The target is the L-amino acid N-acyltransferase YncA from Hyphomicrobiales.

Target sequence: MTALAVDFRFARASDAADLADVYAEAWREAYSGIIPSVTLQRMIAGRGAPWWRQAMKHRNVVVVEASGKVVGYATFSAARTAVQVPTAEIHELYLHPLYQGIGIGGRFFAALLKTLGARGFRRTVLRALADNDRARDFYTRRGGAVFARSDDPLGPVRLPCLWFQFPL

Starting minibinder sequence: MNKYFVSIIKYLREEFEYLVQLAEYDDLASIKFWLEQALKRVKDEKERKFLEDIKKPVEEYLETGLEEAKKDFQKMMERVKNYDLS

In silico complex, binder last:
């Protein structure tokens, strides 16, 4: 593979199909064997291009491109908390599986944090599965500190989660 | 009125259209978390009951996936929209 040009930007409506594809591939890779396959298939099918076009009207969606192709996305908003400092919540952060492990994730996350800081947030938070060692290592290496835990039910299973915070 | 109660009600109103039309597992799990954080700080019985009324259908949906639970959440969102914060 030649060197990849990597760019970060807010999503456009024309990205909706690419977002659906990245979501589907990233979620298959991340959640297969963790949540029931019927549930996962239903979640994937529910977020086609029309869903993404509507979501962009209500949520901040950013993308990462590799050589002009959308290969990852993140979503964020102001956090749902009454904390003392302006706080953002990153709701989702995913790369297409074929683009993982080659440094794009770290660059994307750094750019996202810089964007949040520029928008006036002083802190961001996010939730990760407690059993996802790769995500936990990724966030810890980048200065994340666990500040809370939750158990998120999904049918008969409970998904233990860690809440990370990052200073901005 | 408790500031944590006001804050989460204002958030839910700001996000009303997204939550009613588009919200899925991750959104509802996040809302459950923040409702629980607010409930740790809200002492007023009426405010606590309202937050619990929002949380109940959220938890039920997360546990069952049943459409009825999601519809119950959507009905609670109408009550949130109309809650008097004055």
């Amino acid at each position: 593979m030649t060197a990849l040009a990597v760019d970060f930007r807010f999503a456009r409506a024309s990205d909706a199909a690419d977002l659906a594809d990245v979501y589907a591939e990233a979620w298959r890779e991340a959640y297969s064997g963790i949540i029931p396959s019927v549930t996962l298939q239903r979640m994937i099918a529910g977020r086609g291009a029309p869903w993404w076009r509507q979501a962009m009207k209500h949520r901040n969606v950013v993308v990462v491109e590799a050589s002009g192709k959308v290969v990852g996305y993140a979503t964020f908003s102001a956090a749902r908390t009454a904390v003392q400092v302006p706080t953002a919540e990153i709701h989702e952060l995913y790369l297409h599986p074929l683009y993982q492990g080659i440094g794009i994730g770290g660059r994307f996350f750094a750019a996202l944090l810089k964007t949040l800081g520029a928008r006036g947030f002083r802190r961001t938070v996010l939730r990760a599965l407690a059993d996802n060692d790769r995500a936990r290592d990724f966030y810890t290496r980048r200065g994340g500190a666990v500040f809370a835990r939750s158990d998120d039910p999904l049918g008969p299973v409970r998904l233990p989660c860690l809440w990370f915070q990052f200073p901005l | 009125m408790n500031k944590y109660f006001v804050s989460i009600i204002k958030y839910l109103r700001e996000e009303f259209e997204y939550l009613v039309q588009l919200a899925e597992y991750d959104d509802l799990a996040s809302i459950k978390f923040w409702l629980e954080q607010a409930l740790k700080r809200v002492k007023d019985e009426k405010e606590r009951k309202f937050l619990e009324d929002i949380k109940k259908p959220v938890e039920e949906y997360l546990e069952t996936g049943l459409e009825e639970a999601k519809k119950d959440f959507q009905k609670m969102m109408e009550r949130v929209k109309n809650y008097d914060l004055s």

All structures and changes in binding described here are computed, not measured.

Q: What does F33->N, in the binder's second helix, do to predicted binding?

A: It is greatly reduced. F33 rests against the target's F147, A148 and W163, whereas with N33 the binder has no reliable placement. A small polar amide probably cannot replace a ring on this hydrophobic patch. The starting design remains the running best.

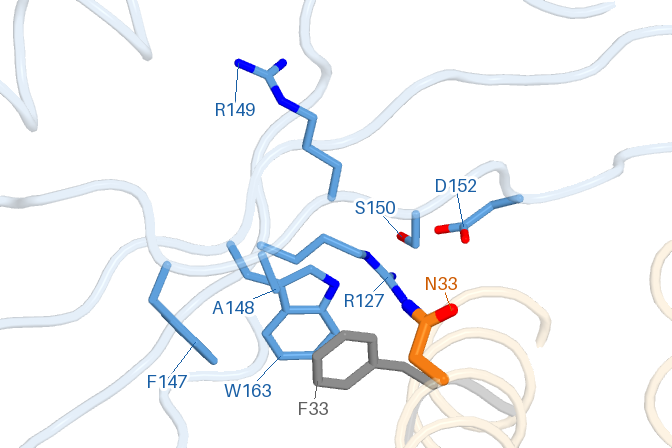
F33->N is overlaid on the earlier pose near the target's F147, A148 and W163, with the old side chain gray, the new one orange and target residues blue. Dashes in these pictures mark polar contacts in a single prediction; a bond that most other predictions lack is treated as absent in the text.

Q: How does a candidate with S7->A in helix 1 and E63->T in helix 3 fare?

A: Predicted affinity is higher. S7 hydrogen-bonds to the backbone of the target's T81 and E63 lies against its P153, but both replacements only graze the target. Elsewhere, binder Y11 gains contact with target T81, binder W34 with target A82, and binder K32 forms a salt bridge with target D152. Smaller side chains may let the binder settle differently, though neither substitution can be credited alone. Both enter the running best.

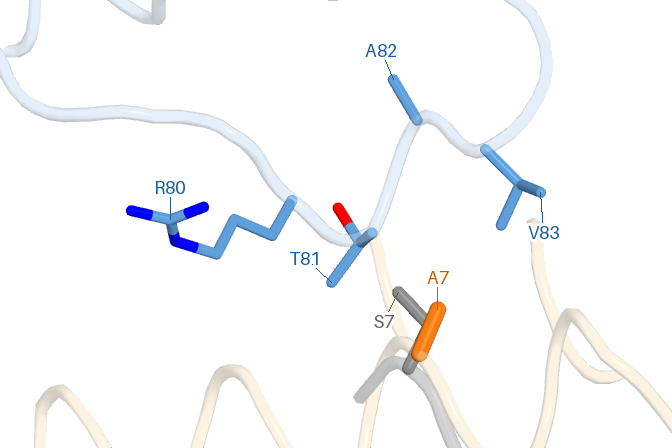
S7->A is shown beside the target's R80, T81, A82 and V83.

Q: What follows from K32->S with F33->E in helix 2?

A: Predicted affinity is far lower, and no dependable complex emerges. The candidate gives up the salt bridge to the target's D152 and brings a negative charge to its hydrophobic F147 and W163. Losing the ring could be enough, but the effects are not separated.

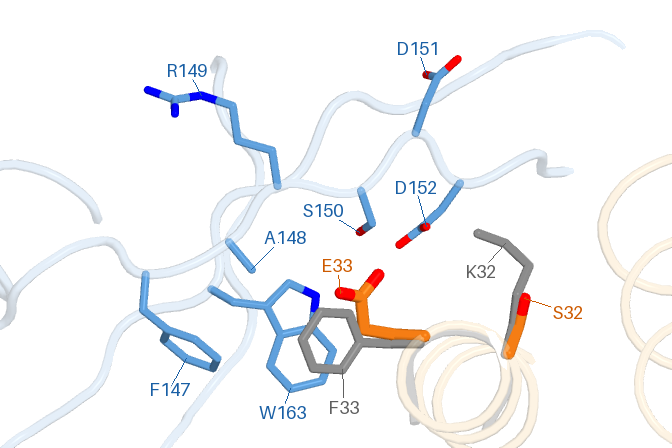
F33->E and K32->S are overlaid on the earlier pose near the target's F147, D152 and W163.

Q: How do L22->F in helix 1 and A29->L in helix 2 compare with the running best?

A: Predicted binding is essentially unchanged. L22 touches the target's W51, Q54 and A55, while F22 shifts to its Q54 and H58. Binder position 29 meets target D152 either way. The extra bulk seems to trade contacts without a net gain, and neither substitution is kept.

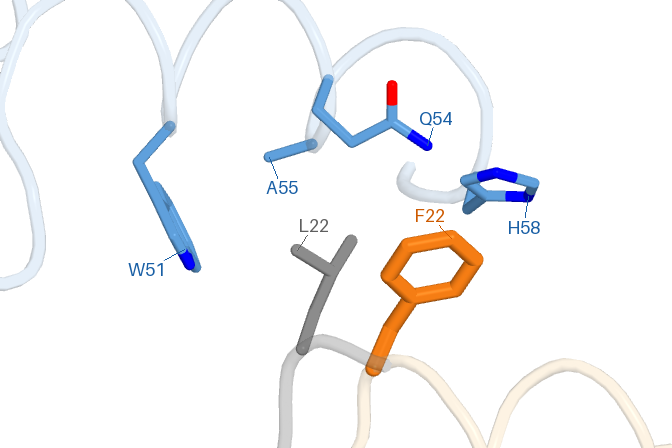
L22->F is shown with the target's W51, Q54, A55 and H58.

Q: What is the effect of E14->D in helix 1?

A: The substitution is computed to be about neutral. The shorter acid keeps the salt bridge with the target's R80 but no longer lies against it, suggesting that this packing adds little. The binder retains E14.

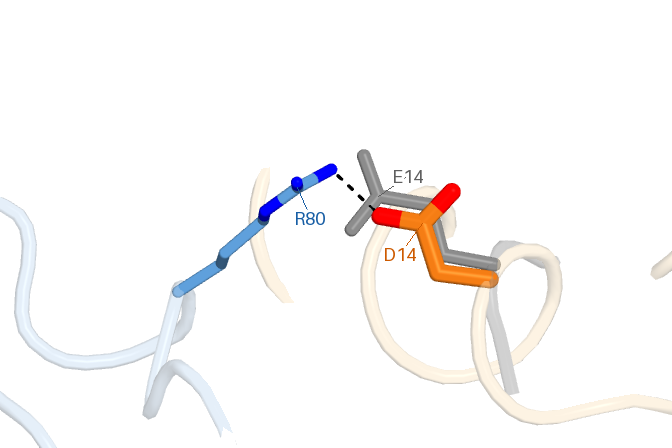
E14->D is shown next to the target's R80.

Q: And Y11->I in helix 1, combined with F33->L?

A: The pair is computed to be strongly unfavorable, leaving the binder's position uncertain. Y11 had covered the target's R80 and T81, and F33 the patch around its W163. Both replacements are hydrophobic, so ring size or shape may matter at one or both sites.

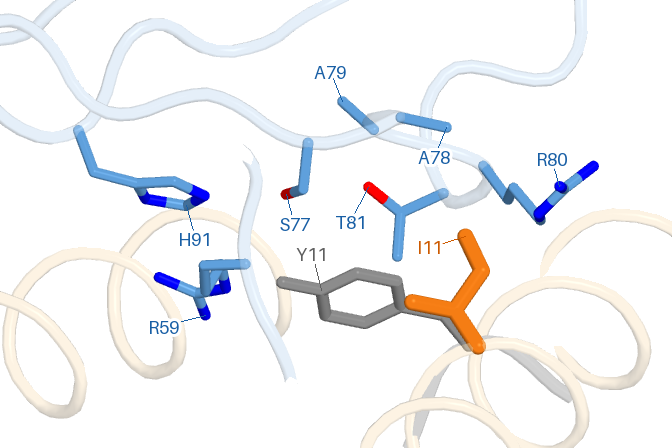
Y11->I is overlaid on the earlier pose near the target's R80 and T81.

Q: What happens with K3->E in helix 1 and K32->Y?

A: Predicted binding is reduced. E3 touches the target's V83 as K3 does, but Y32 loses the salt bridge to its D152 and finds no lasting partner. Binder W34 also leaves target A79 and A82. The lost charge pair is a plausible cause, though it is not tested alone. Both lysines stay.

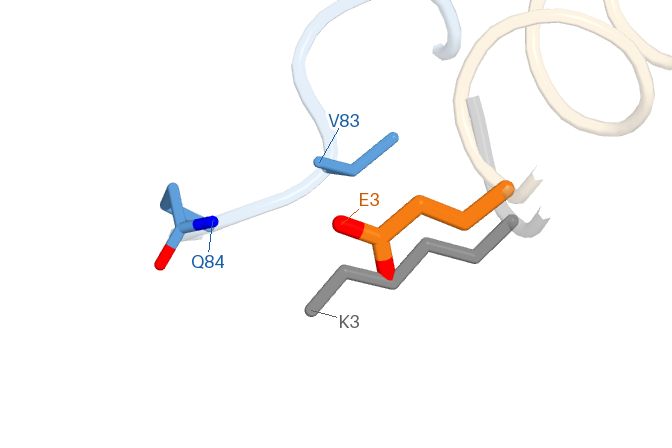
K3->E is shown near the target's V83 and Q84.

Q: How does E14->S fare?

A: Predicted affinity holds about level. Serine replaces the salt bridge and packing against the target's R80 with a hydrogen bond. As with aspartate, a short polar partner appears sufficient, but the substitution is not carried forward.

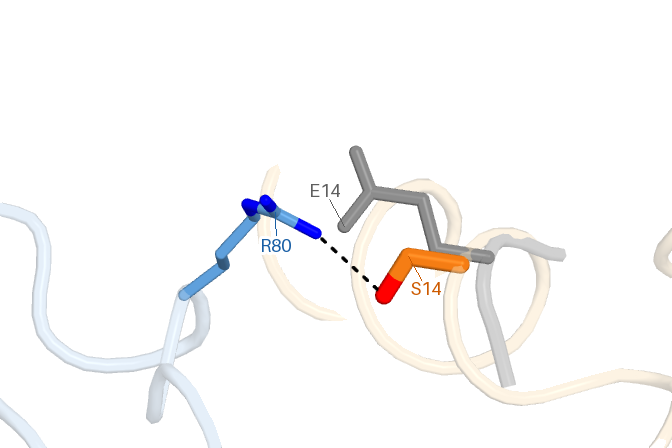
E14->S is shown beside the target's R80.

Q: What comes of Y4->P in helix 1 together with F33->Q?

A: Predicted binding is sharply reduced, with no trustworthy bound structure. Y4 had leaned on the target's V83 and hydrogen-bonded to its Q84. Proline cannot supply that side-chain bond, and glutamine brings a polar group to the target's F147 and W163. Either change could contribute.

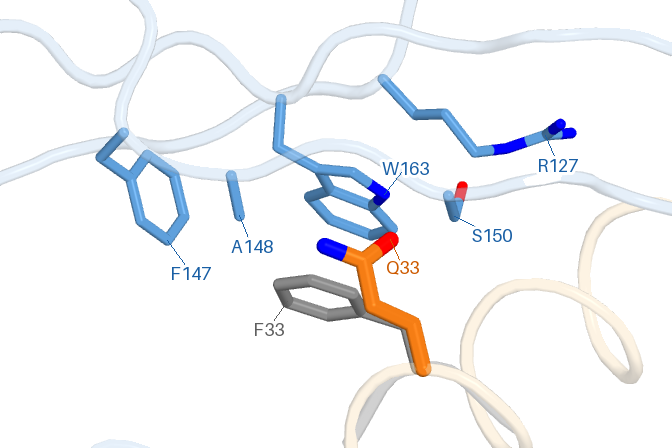
F33->Q is overlaid on the earlier pose by the target's F147, A148 and W163.

Q: What about E14->R with F33->I?

A: This candidate has much lower predicted affinity and cannot be placed reliably. R14 would face the like charge of the target's R80, while branched I33 lacks the flat ring that met its W163. Since every candidate lacking F33 fares similarly, the arginine's share is unknown.

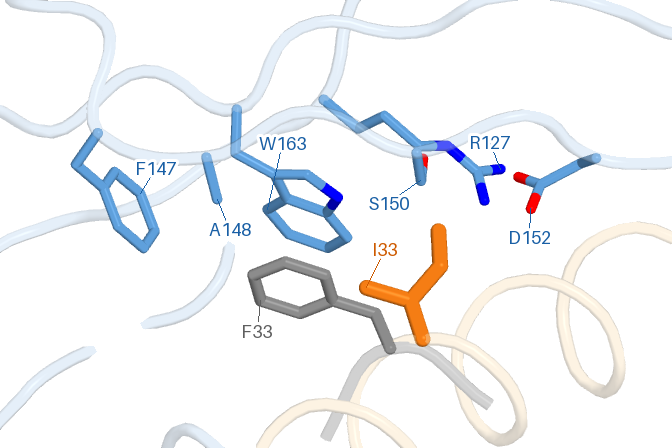
F33->I is shown with the target's F147, A148 and W163.

Q: How does L62->M, in helix 3, affect predicted binding?

A: It is improved. L62 contacts the target's P153 and shares a backbone hydrogen bond with its G155. M62 loses that bond but touches both D152 and P153 of the target. Meanwhile binder Y25 gains a hydrogen bond to the backbone of target P153, and binder A29 moves from target D152 to R127. Flexible methionine may fit this stretch more closely. It joins A7 and T63 in the running best.

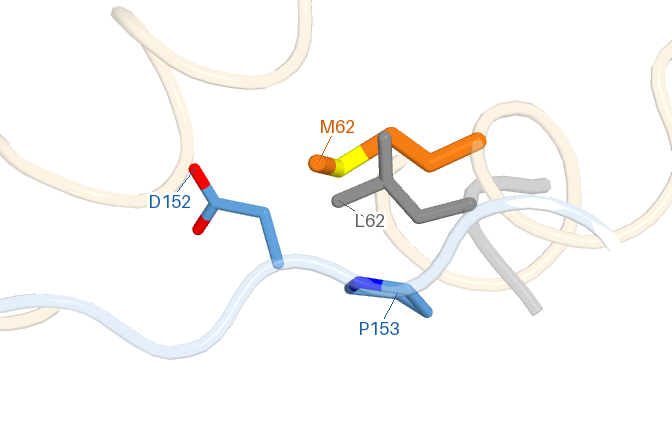
L62->M is shown against the target's D152 and P153.

Q: What results from S30->I and W34->K in helix 2?

A: They are computed to be highly unfavorable, and the complex becomes uncertain. S30 and W34 both hydrogen-bond to the target's E89, and W34 also contacts its A79, T81, A82 and V125. Isoleucine has no hydroxyl, and lysine, though it might pair with the acid, probably cannot replace the broad ring.

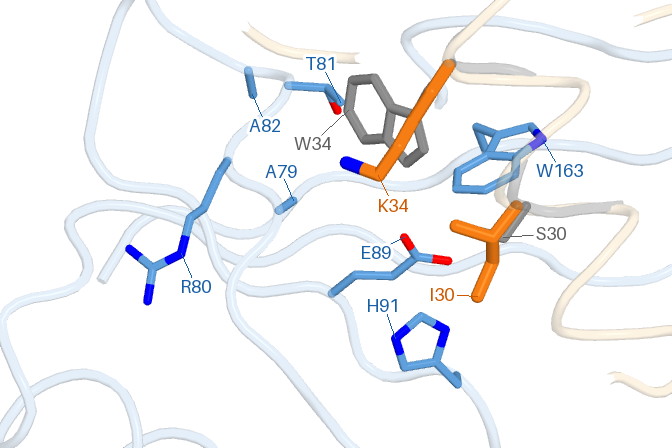
W34->K and S30->I are overlaid on the earlier pose near the target's A79, T81, A82 and E89.

Q: How does the helix 2 pair Y25->W and D26->H compare?

A: Predicted binding is much the same. Y25 lies among the target's M43, P153, L154 and L159; W25 keeps both leucines and the hydrogen bond to the P153 backbone. H26 trades a salt bridge with the target's R127 for hydrogen bonds to its R127 and Y94, and removes a negative charge near its E92. Gains and losses may cancel, and the running best stands.

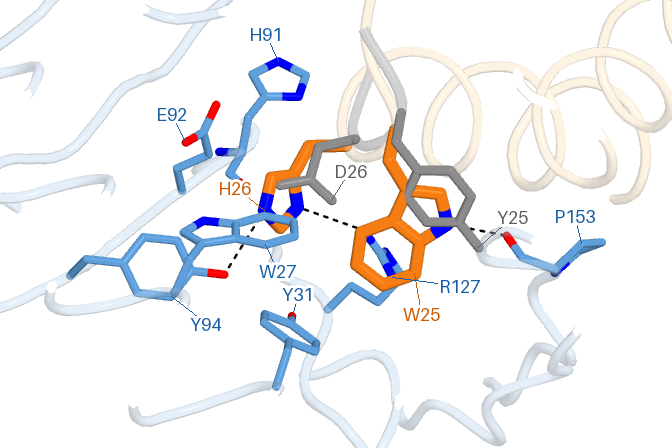
Y25->W and D26->H are shown with the target's W27, E92, Y94, R127 and P153.

Q: What does Y18->L in helix 1 do alongside S30->L?

A: Predicted affinity is far lower, without a credible binding position. The binder loses the ring that lay against the target's H58 and R59, and the hydroxyl that bonded to its E89. Both candidates with a bulky hydrophobe at position 30 fare poorly, hinting at a need for something small and polar, but each also loses an aromatic residue.

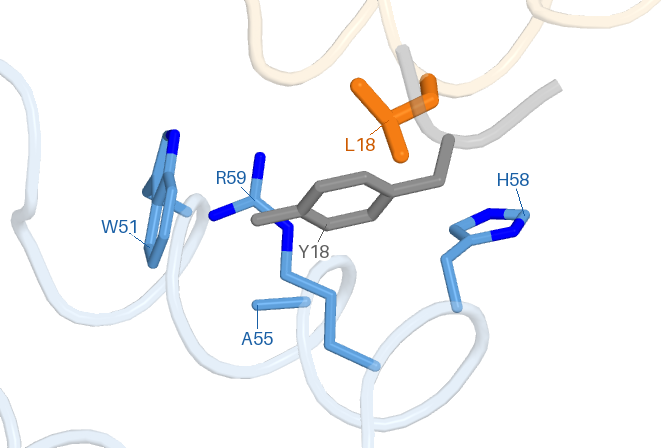
Y18->L is shown near the target's W51, A55, H58 and R59.

Q: What is the outcome of K10->L in helix 1?

A: Predicted binding is effectively unchanged. Neither side chain makes lasting contact with the target, which probably explains the indifference. The binder keeps K10.

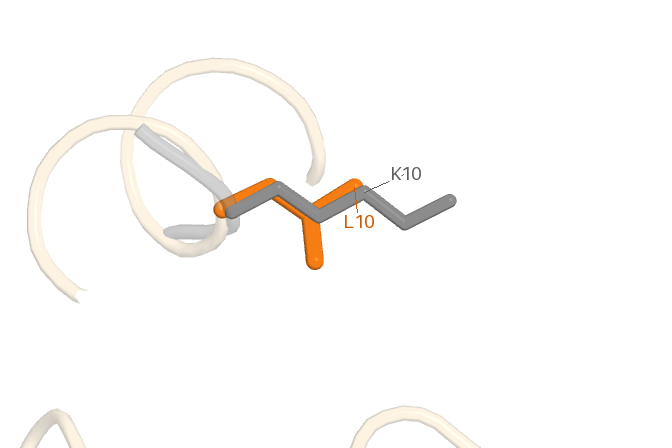
K10->L is shown with no target residue close enough to draw.

Q: How does a candidate with Y4->F and Y25->F fare?

A: It is computed to be very unfavorable, with no reliable fit to the target. Both rings remain, but their hydroxyls go. Y4 had hydrogen-bonded to the target's Q84, and Y25 to the backbone of its D152 and P153. One or both polar groups may help anchor the binder, a role that tryptophan's ring NH could fill at position 25.

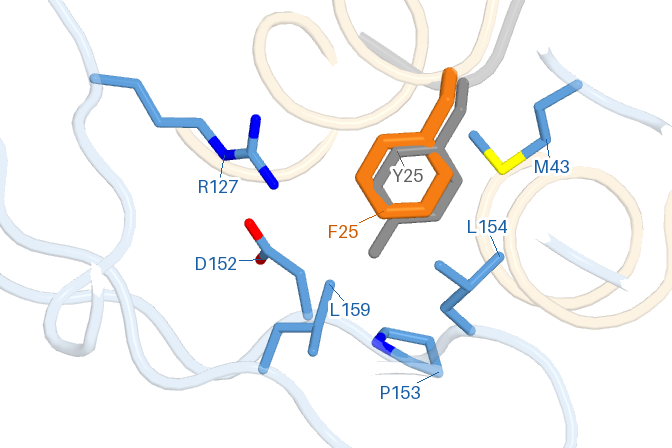
Y25->F is overlaid on the earlier pose among the target's M43, D152, P153, L154 and L159.

The best design overall carries S7->A, L62->M and E63->T. Its interface is modelled with confidence, and its predicted affinity is far higher than that of the starting design.

Final sequence: MNKYFVAIIKYLREEFEYLVQLAEYDDLASIKFWLEQALKRVKDEKERKFLEDIKKPVEEYMTTGLEEAKKDFQKMMERVKNYDLS

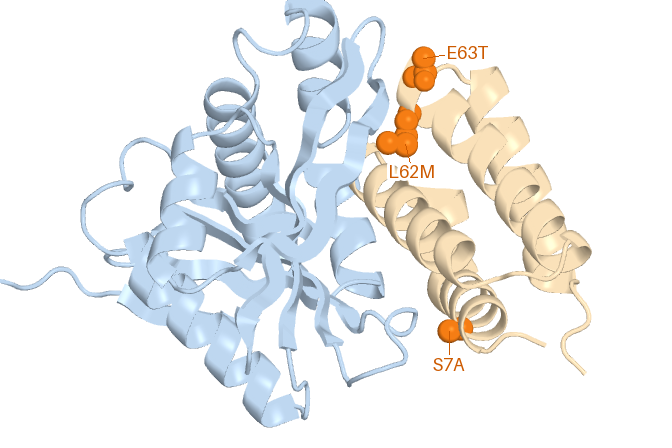
The final complex shows the target in pale blue and the binder in pale orange, with side chains that differ from the start as orange spheres.

The predictions favor a binder with F33 on the target's F147, A148 and W163, the clearest requirement because it is tested alone. Paired substitutions suggest keeping binder W34 and a small polar S30 at target E89, a positive K32 by target D152, and binder rings Y11 and Y18 against target T81 and H58. They also favor aromatic side chains that can hydrogen-bond at binder positions 4 and 25.

Methionine is preferred to leucine at binder position 62, and the smaller A7 and T63 are favorable together. Binder position 14 accepts an acid or serine opposite target R80, while added bulk at binder positions 22 and 29 or a leucine at 10 brings no predicted gain. The changes to avoid are replacing the interface rings with aliphatic or polar side chains, removing both hydroxyls from Y4 and Y25 and, less certainly, crowding the target's E89 with hydrophobic groups.